The target was a DUF3791 domain-containing protein from Erysipelothrix, and the sequence used may represent a single domain of it. The binding site lay mainly on its β-strands and their connecting loops, with a helix to one side. The binder was a 120-residue nanobody, numbered sequentially along its chain. All structures and binding effects described here were predicted, and none were measured.

Target sequence: MEWYMSVGSFPDREDLVATIFYQSKTIVEVSQENGFFEVCFYENDNKSYPLDEVLEMLDKAKKKLYRLRLDDK

Starting nanobody: QVQLQESGGGLVQPGGSLRLSCAASGSSSGNYPIGWYRQAPGKQREQVATIGDDGSIYYADSVKGRFTISRDNAKNTVYLQMNSLKPEDTAVYYCNAMKPDDDDYYQMSWGQGTQVTVSS

Predicted structure:
């Protein structure tokens, strides 16, 4: 599995965080603070990834976080 | 829901070794991806090592050759063997686990953290 995504509660956050992985390496965390989606990039070794694959995963993460907030109501 | 318990942290001199444990409970499905992360005060959390459900392993460059992640499925426990410790390794170490939830993502759970201090 090349790309995958997890969602969970983080010890330092109040809202759910989506994490995007490539082959077990953490690439980005997507979070929502004060009503805004934010990304936090983990350190990388100057590796690059196909743009459309990254955009797809970021879009997936954002949509999933939104749906999970609605379902918690 | 997976519950995680870290142990094995402590105070150690530079060049020393520690072995961290991450014990999982709450599900008998014993082959989740499990990772170790660390965060020093005032710094961004960083990934240290992850062992995937297919046995793939990631190490951060800063720990390659010094740290080894391993899994004992019979005990539902993942270990991080840390050798040749440096003051820069001082941090709270957290484990996390990723349990499959449905077809499109994993549910991530974190442990509470264990302090590692490397100081002379």
């Amino acid at each position: 599995m090349e790309w995958y995504m997890s969602v969970g509660s983080f010890p330092d956050r109040e809202d759910l965080v989506a994490t995007i992985f490539y082959q077990s390496k953490t690439i980005v965390e997507v979070s929502q603070e004060n009503g805004f989606f934010e990304v936090c990039f983990y350190e990388n070794d100057n590796k690059s990834y196909p743009l459309d694959e990254v955009l797809e995963m970021l879009d997936k993460a954002k949509k999933k976080l939104y749906r999970l907030r609605l379902d918690d109501k | 829901q997976v519950q995680l318990q870290e142990s094995g942290g402590g105070l150690v001199q530079p060049g020393g070794s520690l072995r961290l444990s991450c014990a999982a409970s709450g599900s008998s499905s014993g082959n989740y991806p499990i990772g170790w992360y660390r965060q020093a005060p005032g710094k961004q959390r960083e990934q240290v090592a992850t062992i995937g459900d297919d046995g793939s392993i990631y190490y951060a460059d800063s720990v390659k050759g010094r740290f080894t992640i391993s899994r004992d499925n019979a005990k539902n426990t993942v270990y991080l063997q840390m050798n040749s410790l440096k003051p820069e390794d001082t941090a709270v170490y957290y484990c996390n686990a990723m349990k499959p939830d449905d077809d499109d993502y994993y549910q991530m759970s974190w442990g509470q953290g264990t302090q590692v201090t490397v100081s002379s």

In the starting complex, the nanobody's third hypervariable loop (CDR3) formed backbone hydrogen bonds with Met5 and Val7 in a target strand. CDR2 lay against target Ser24 and Lys25, and framework residues contacted the neighboring strands and loops. Each variant was built from the best design so far, termed the template, and compared with it.

The first variant carried Y106F in CDR3. Tyr106 had rested against target Tyr4 and Ser6, with its backbone hydrogen-bonded to target Met5 and Val7. Predicted affinity was essentially unchanged, and the starting design remained the template. Phenylalanine made the same contacts, suggesting that the tyrosine hydroxyl contributed little.

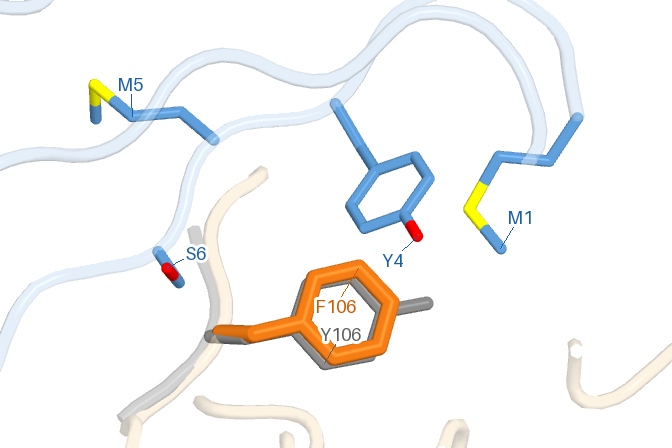
Y106F beside target Tyr4, Met5 and Ser6, with the old side chain in gray, the new one in orange and target residues in blue. In every panel, a dashed line is a polar contact in that particular model; a bond that most other predictions lack is treated as absent in the text.

M98L and Y105W were then introduced together in CDR3. Met98 had contacted target Phe21, and Tyr105 had lain against target Met5, Val7 and Lys64. This variant was a better predicted binder and became the template. Leu98 reached target Tyr4 as well as Phe21, while Trp105 kept the partners of the tyrosine. Branched leucine may have fitted the two aromatic rings better than flexible methionine, although the effects of the substitutions were not separated here.

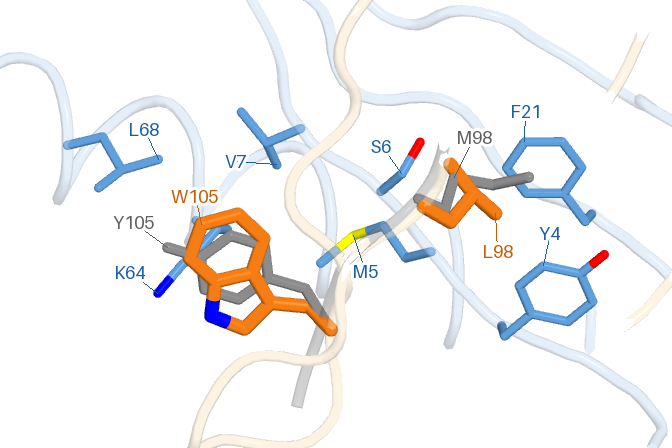
M98L and Y105W with target Tyr4, Met5, Val7, Phe21 and Lys64.

Y106F was applied to this new template, in which Tyr106 still met the target strand from Tyr4 to Val7. The substitution was predicted to strengthen binding and was carried forward. Contacts at position 106 did not change, but the adjacent Trp105 gained target Ser6, Ala18 and Ala61. Removing the hydroxyl may have let the larger neighboring ring settle between strand and helix.

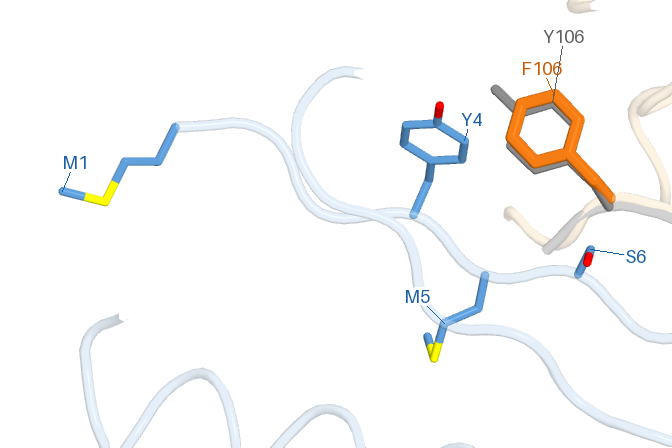
Y106F next to target Tyr4, Met5 and Ser6.

W105Y and F106Y restored both original tyrosines. Trp105 had spanned target Met5, Ser6, Val7, Ala18, Ala61 and Lys64, and Phe106 had covered target Tyr4 and Ser6. The variant scored about level with the template, which was retained. Tyr105 reached only Met5, Val7 and Lys64 on the target, and nanobody Gln107 lost a hydrogen bond to the target Val7 backbone. Because Leu98 was now the only difference from the start, it may account for much of the earlier gain.

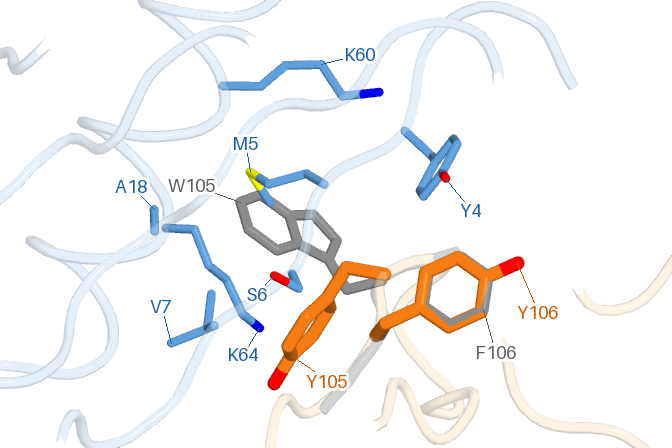
W105Y and F106Y with target Tyr4 to Val7, Ala18, Lys60 and Lys64.

D102G replaced a CDR3 aspartate that had no persistent contact with the target. Predicted affinity fell sharply, and the substitution was discarded. Gly102 made no lasting contact either, but Trp105 lost target Ala18 and nanobody Gln107 lost its bond to target Val7. These small changes did not explain the size of the effect. Glycine permits many backbone conformations and may have loosened the loop that positioned the contacting residues.

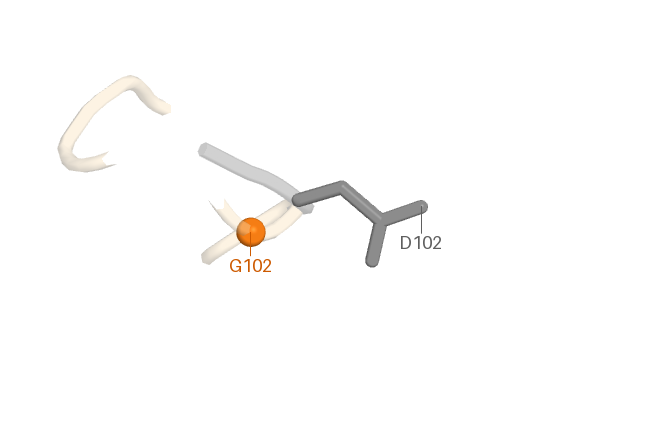
D102G, with no target residue near enough to be drawn.

W105Y was next examined alone, removing the indole that lay between the target's Met5–Val7 strand and its helix. The calculation showed no clear preference, so Trp105 stayed. Tyrosine again gave up target Ser6, Ala18 and Ala61, while nanobody Gln44 and Gln107 lost contacts with target Cys40 and Val7, respectively. Either aromatic ring apparently covered the important surface, formed by target Met5, Val7 and Lys64.

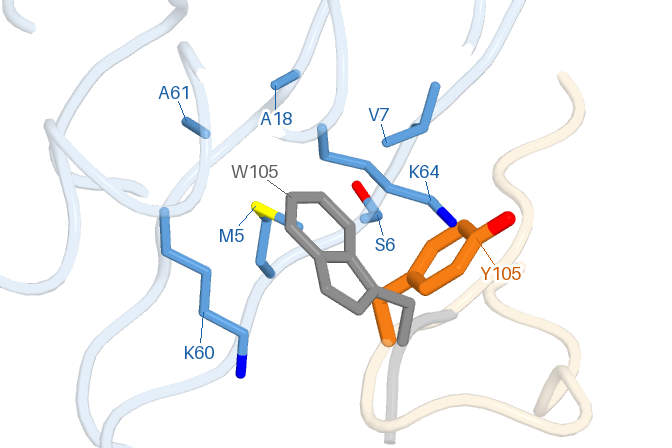
W105Y among target Met5, Ser6, Val7, Ala18, Ala61 and Lys64.

Another variant combined D101E with W105Y and F106Y. Asp101 in CDR3 had no regular target partner, whereas Trp105 and Phe106 both lay along the target's Tyr4–Val7 strand. Predicted binding was comparable to that of the template, which was kept. Glu101 found no partner, and the tyrosines made the same contacts as before. Lengthening the acidic side chain therefore appeared to matter little.

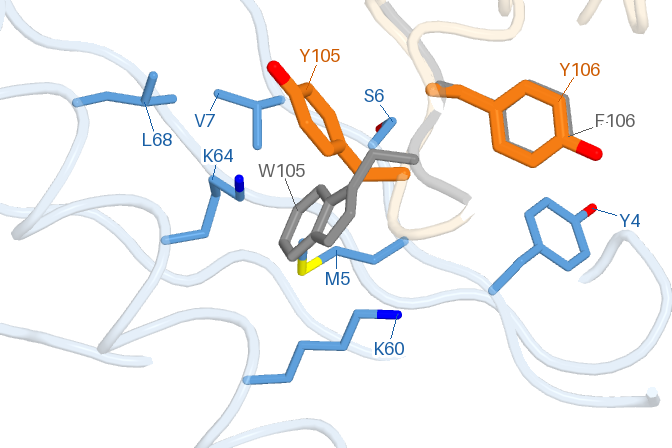
W105Y and F106Y near target Tyr4 to Val7, Lys60 and Lys64.

L98F and F106L exchanged an aliphatic and an aromatic side chain. Leu98 had contacted target Tyr4 and Phe21, and Phe106 had touched target Tyr4 and Ser6 while bonding to the strand backbone. The variant was a much poorer predicted binder and was rejected. The nanobody shifted on the target, with Phe98 spreading over target Tyr4, Met5, Ser6, Thr19 and Phe21. Leu106 lost the backbone bonds and only grazed target Val7, and Trp105 lost target Ser6 and Val7. The bulkier residue at 98 may have displaced CDR3 from the strand, although loss of the ring at 106 could also have been responsible.

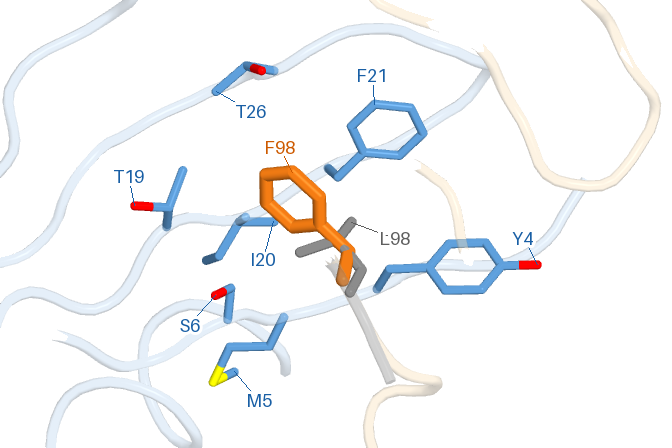
L98F with target Tyr4, Met5, Ser6, Thr19 and Phe21, the previous binder being overlaid on the new pose.

S28V in CDR1 was paired with F106Y. Ser28 had no sustained target contact, and Phe106 lay against target Tyr4 and Ser6. The pair scored below the template and was not kept. Val28 stayed clear of the target and Tyr106 reproduced the phenylalanine contacts, so the interface offered no explanation. The result agreed with the earlier preference for Phe106 beside Trp105, but an effect of valine on CDR1 could not be excluded.

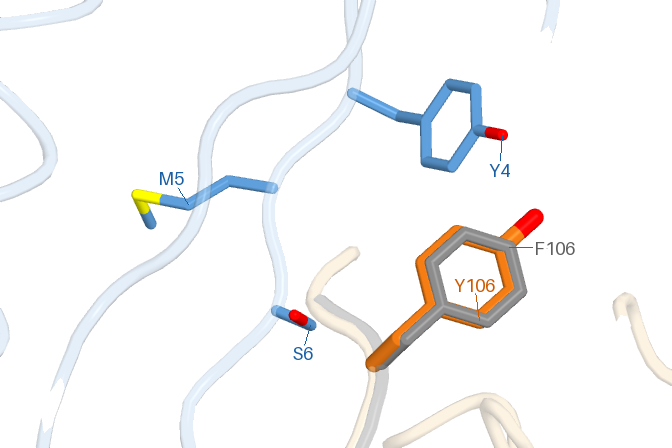
F106Y alongside target Tyr4, Met5 and Ser6.

M108F altered a CDR3 methionine that sat among target Ser6, Phe10, Thr19 and Phe21 and formed a backbone hydrogen bond with target Val7. The substitution was strongly disfavored by the calculation and was dropped. No reliable binding mode emerged, so new contacts could not be assigned. A rigid ring was probably unable to fit a space that the slender methionine could follow.

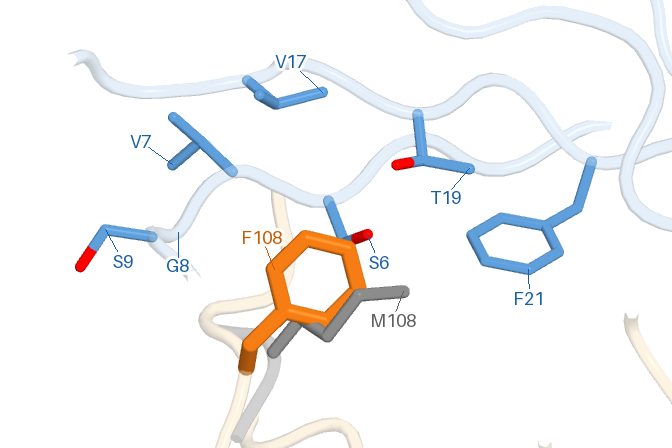
M108F with target Ser6, Val7, Gly8, Thr19 and Phe21.

L98D substituted aspartate for the leucine that lay against target Tyr4 and Phe21. It was predicted to weaken binding greatly, and Leu98 was retained. The position of this variant on the target was also uncertain. Burying a carboxylate against aromatic rings, without a compensating positive charge, would be expected to carry a high desolvation cost.

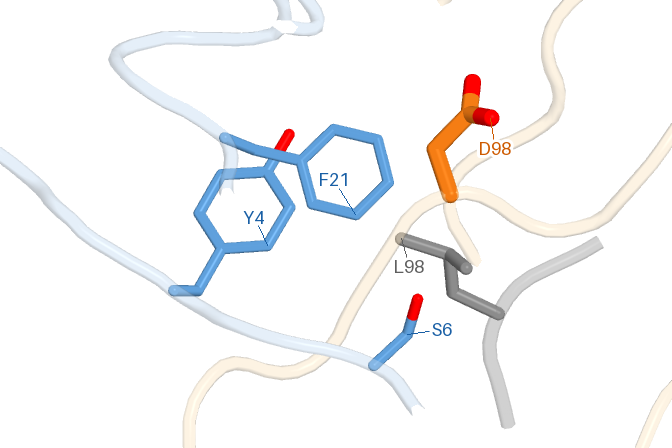
L98D overlaid on the earlier design's pose, with target Tyr4, Ser6 and Phe21.

In CDR2, Y58N replaced a tyrosine that leaned on target Lys25 and hydrogen-bonded to it. Predicted affinity stayed about the same, as did the template. Asn58 only brushed target Gln23, Ser24 and Lys25. The backbone of nanobody Tyr59 gained a hydrogen bond to target Lys25, while nanobody Gln47 lost one to the target Thr26 backbone. This polar patch seemed able to trade one interaction for another.

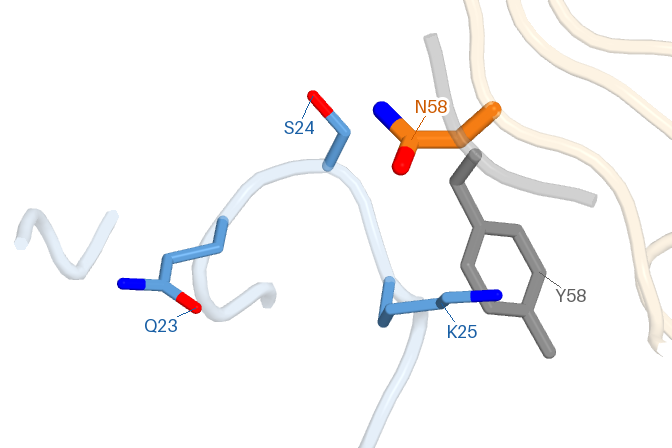
Y58N near target Gln23, Ser24 and Lys25.

P33I, G52N and D101M changed one residue each in CDR1, CDR2 and CDR3. None of the original residues had been in consistent contact with the target. Predicted affinity rose, and the variant became the template. Asn52 hydrogen-bonded to target Ser24, Met101 lay against target Val7, and Ile33 lightly touched target Tyr4. Nanobody Tyr37 and Leu98 gained packing with target Thr26 and Ser6, respectively, although Tyr58 lost its hydrogen bond to target Lys25. Matching a polar group to serine and a nonpolar one to valine plausibly helped, but no substitution could be credited individually.

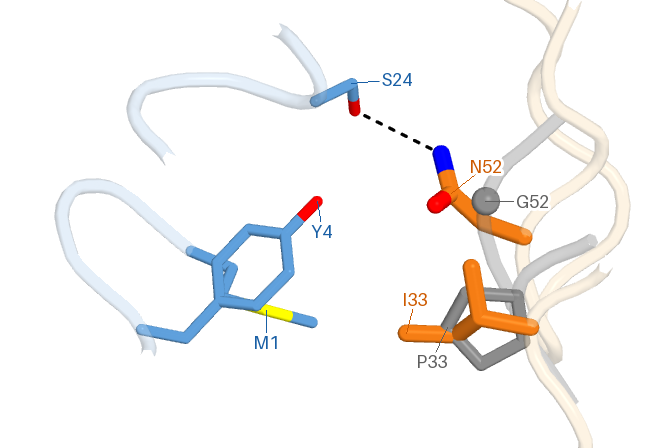
G52N and P33I with target Met1, Tyr4 and Ser24.

D103A, F106I and Q107N were combined in CDR3. In the current template, Asp103 formed a salt bridge with target Lys64, Phe106 covered target Tyr4 and Ser6, and Gln107 made only marginal contact with target Val7. The variant scored far below the template and was set aside. Ala103 had no target partner, and Leu98 lost target Ser6, whereas Ile106 and Asn107 kept the contacts of their predecessors. Loss of the charge pair was a likely contributor, possibly compounded by poorer packing without the ring at 106.

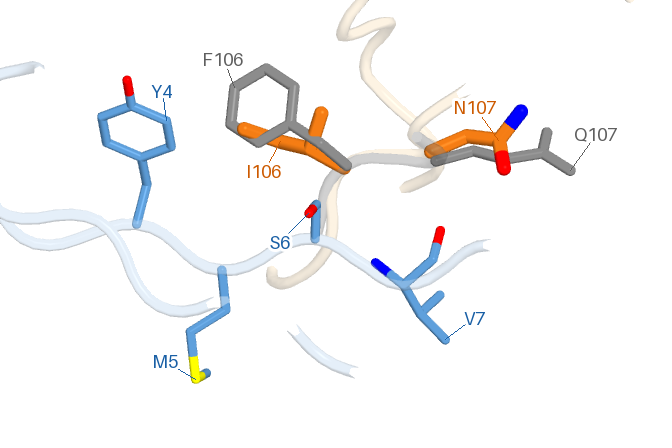
F106I and Q107N along target Tyr4, Met5, Ser6 and Val7.

The next variant contained N52K, Y58S and F106V. Asn52 had bonded to target Ser24, Tyr58 had rested on target Lys25, and Phe106 had paired with the target strand. The combination was a markedly poorer predicted binder and was not adopted. Lys52 touched Ser24 without a hydrogen bond, while Ser58 formed one with Lys25. Val106 kept target Tyr4 and Met5, but its backbone bonded to target Ser6 instead of Val7. Nanobody Asp104 gained a backbone bond to target Met5 and a salt bridge with target Lys60, while Tyr37 and Gln47 lost contacts with target Thr26. The new interactions apparently did not offset the altered strand pairing and other losses.

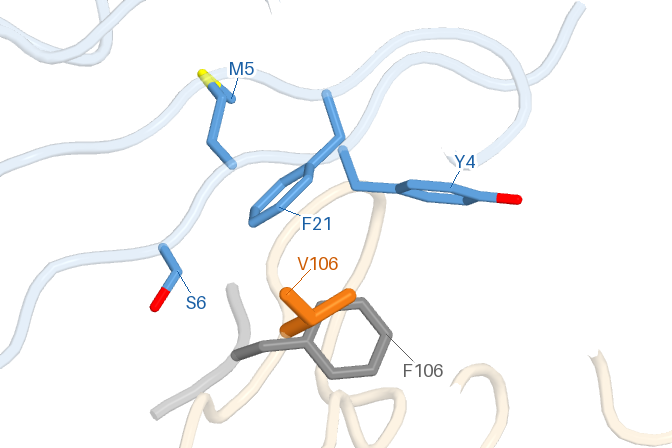
F106V with target Tyr4, Met5, Ser6 and Phe21.

F106P placed proline where phenylalanine had contacted target Tyr4 and Ser6 and made backbone bonds to target Met5 and Val7. Predicted affinity fell steeply, so Phe106 remained. Pro106 kept only the bond to Val7, and the salt bridge between nanobody Asp103 and target Lys64 disappeared. Proline has no amide hydrogen to donate, so it probably interrupted the strand pairing in addition to removing the aromatic packing.

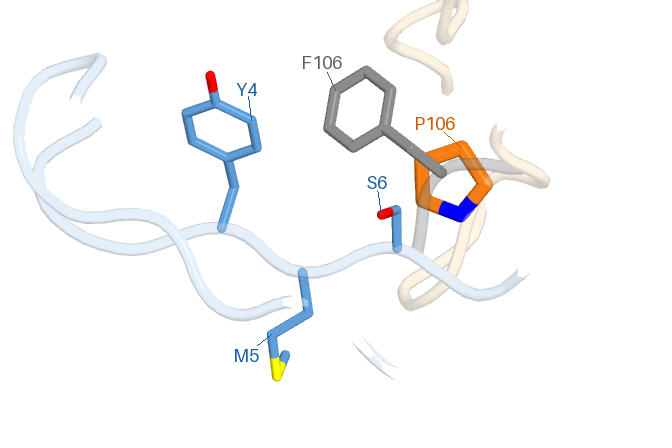
F106P beside target Tyr4, Met5 and Ser6.

D103N and M108Q introduced amides in place of the aspartate paired with target Lys64 and the methionine among target Ser6, Phe10, Thr19 and Phe21. The variant was disfavored by the calculation and was not carried forward. Asn103 lost the salt bridge. Gln108 kept the backbone bond to target Val7 and hydrogen-bonded to target Ser6 and Thr19, but no longer reached Phe21. Its unbranched stem seemed to fit where phenylalanine had not, although the lost charge, the reduced hydrophobic contact or both probably outweighed the new bonds.

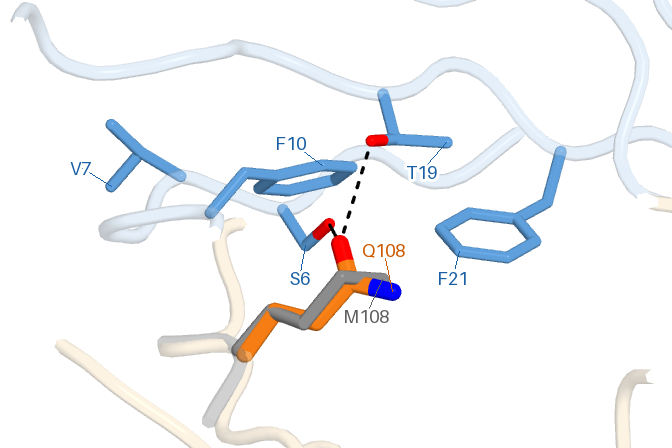
M108Q among target Ser6, Val7, Phe10, Thr19 and Phe21.

L98F was combined with D103S. Leu98 had contacted target Tyr4, Ser6 and Phe21, and Asp103 had paired with target Lys64. The pair was predicted to weaken binding substantially, leaving the template in place. Phe98 touched the same residues as leucine, Ser103 had no target partner, and Trp105 lost contact with target Lys60. Crowding at 98 and loss of the salt bridge were both plausible causes, but neither substitution was tested alone.

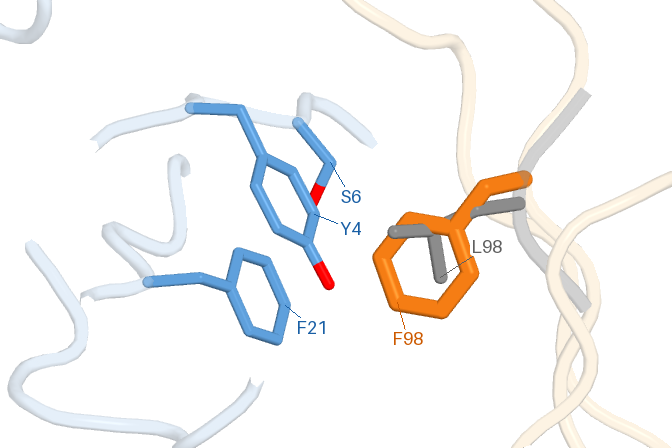
L98F against target Tyr4, Ser6 and Phe21.

The best design overall carried P33I, G52N, M98L, D101M, Y105W and Y106F. It was a far better predicted binder than the starting nanobody, and its interface was modelled with confidence.

Final nanobody: QVQLQESGGGLVQPGGSLRLSCAASGSSSGNYIIGWYRQAPGKQREQVATINDDGSIYYADSVKGRFTISRDNAKNTVYLQMNSLKPEDTAVYYCNALKPMDDDWFQMSWGQGTQVTVSS

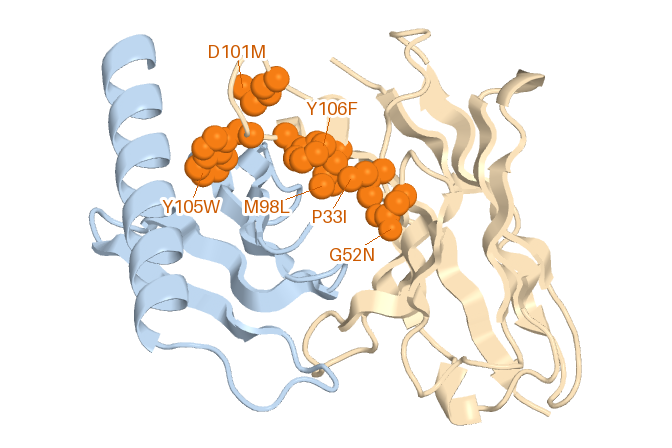
The final complex, with the target in pale blue, the nanobody in pale orange and side chains that differ from the start as orange spheres.

Taken together, the predictions favored a CDR3 that paired with the backbone of target Met5 and Val7 through nanobody positions 106 and 108 and covered the adjacent surface with well-sized nonpolar side chains. They favored leucine at 98 against target Tyr4 and Phe21, flexible methionine at 108 between target Phe10 and Phe21, and an aromatic ring at 106, preferably phenylalanine when next to Trp105. Tryptophan and tyrosine served similarly at 105. At the margins, the best design had Asp103 opposite target Lys64, Asn52 at target Ser24, Met101 at target Val7 and Ile33 near target Tyr4, although these were only varied in combinations. Position 58 tolerated asparagine. The framework contacts, including the salt bridges from nanobody Arg45 to target Asp12 and Glu29 and the hydrogen bonds from Tyr37 and Gln47 to target Thr26, were present in both the starting and final designs, but those residues were never substituted.

The calculations argued against aspartate at 98, phenylalanine at 108, proline at 106 and glycine at 102, even though that last position made no steady contact with the target. With less certainty, because other substitutions accompanied them, they also disfavored phenylalanine at 98, aliphatic residues at 106 and loss of the negative charge at 103.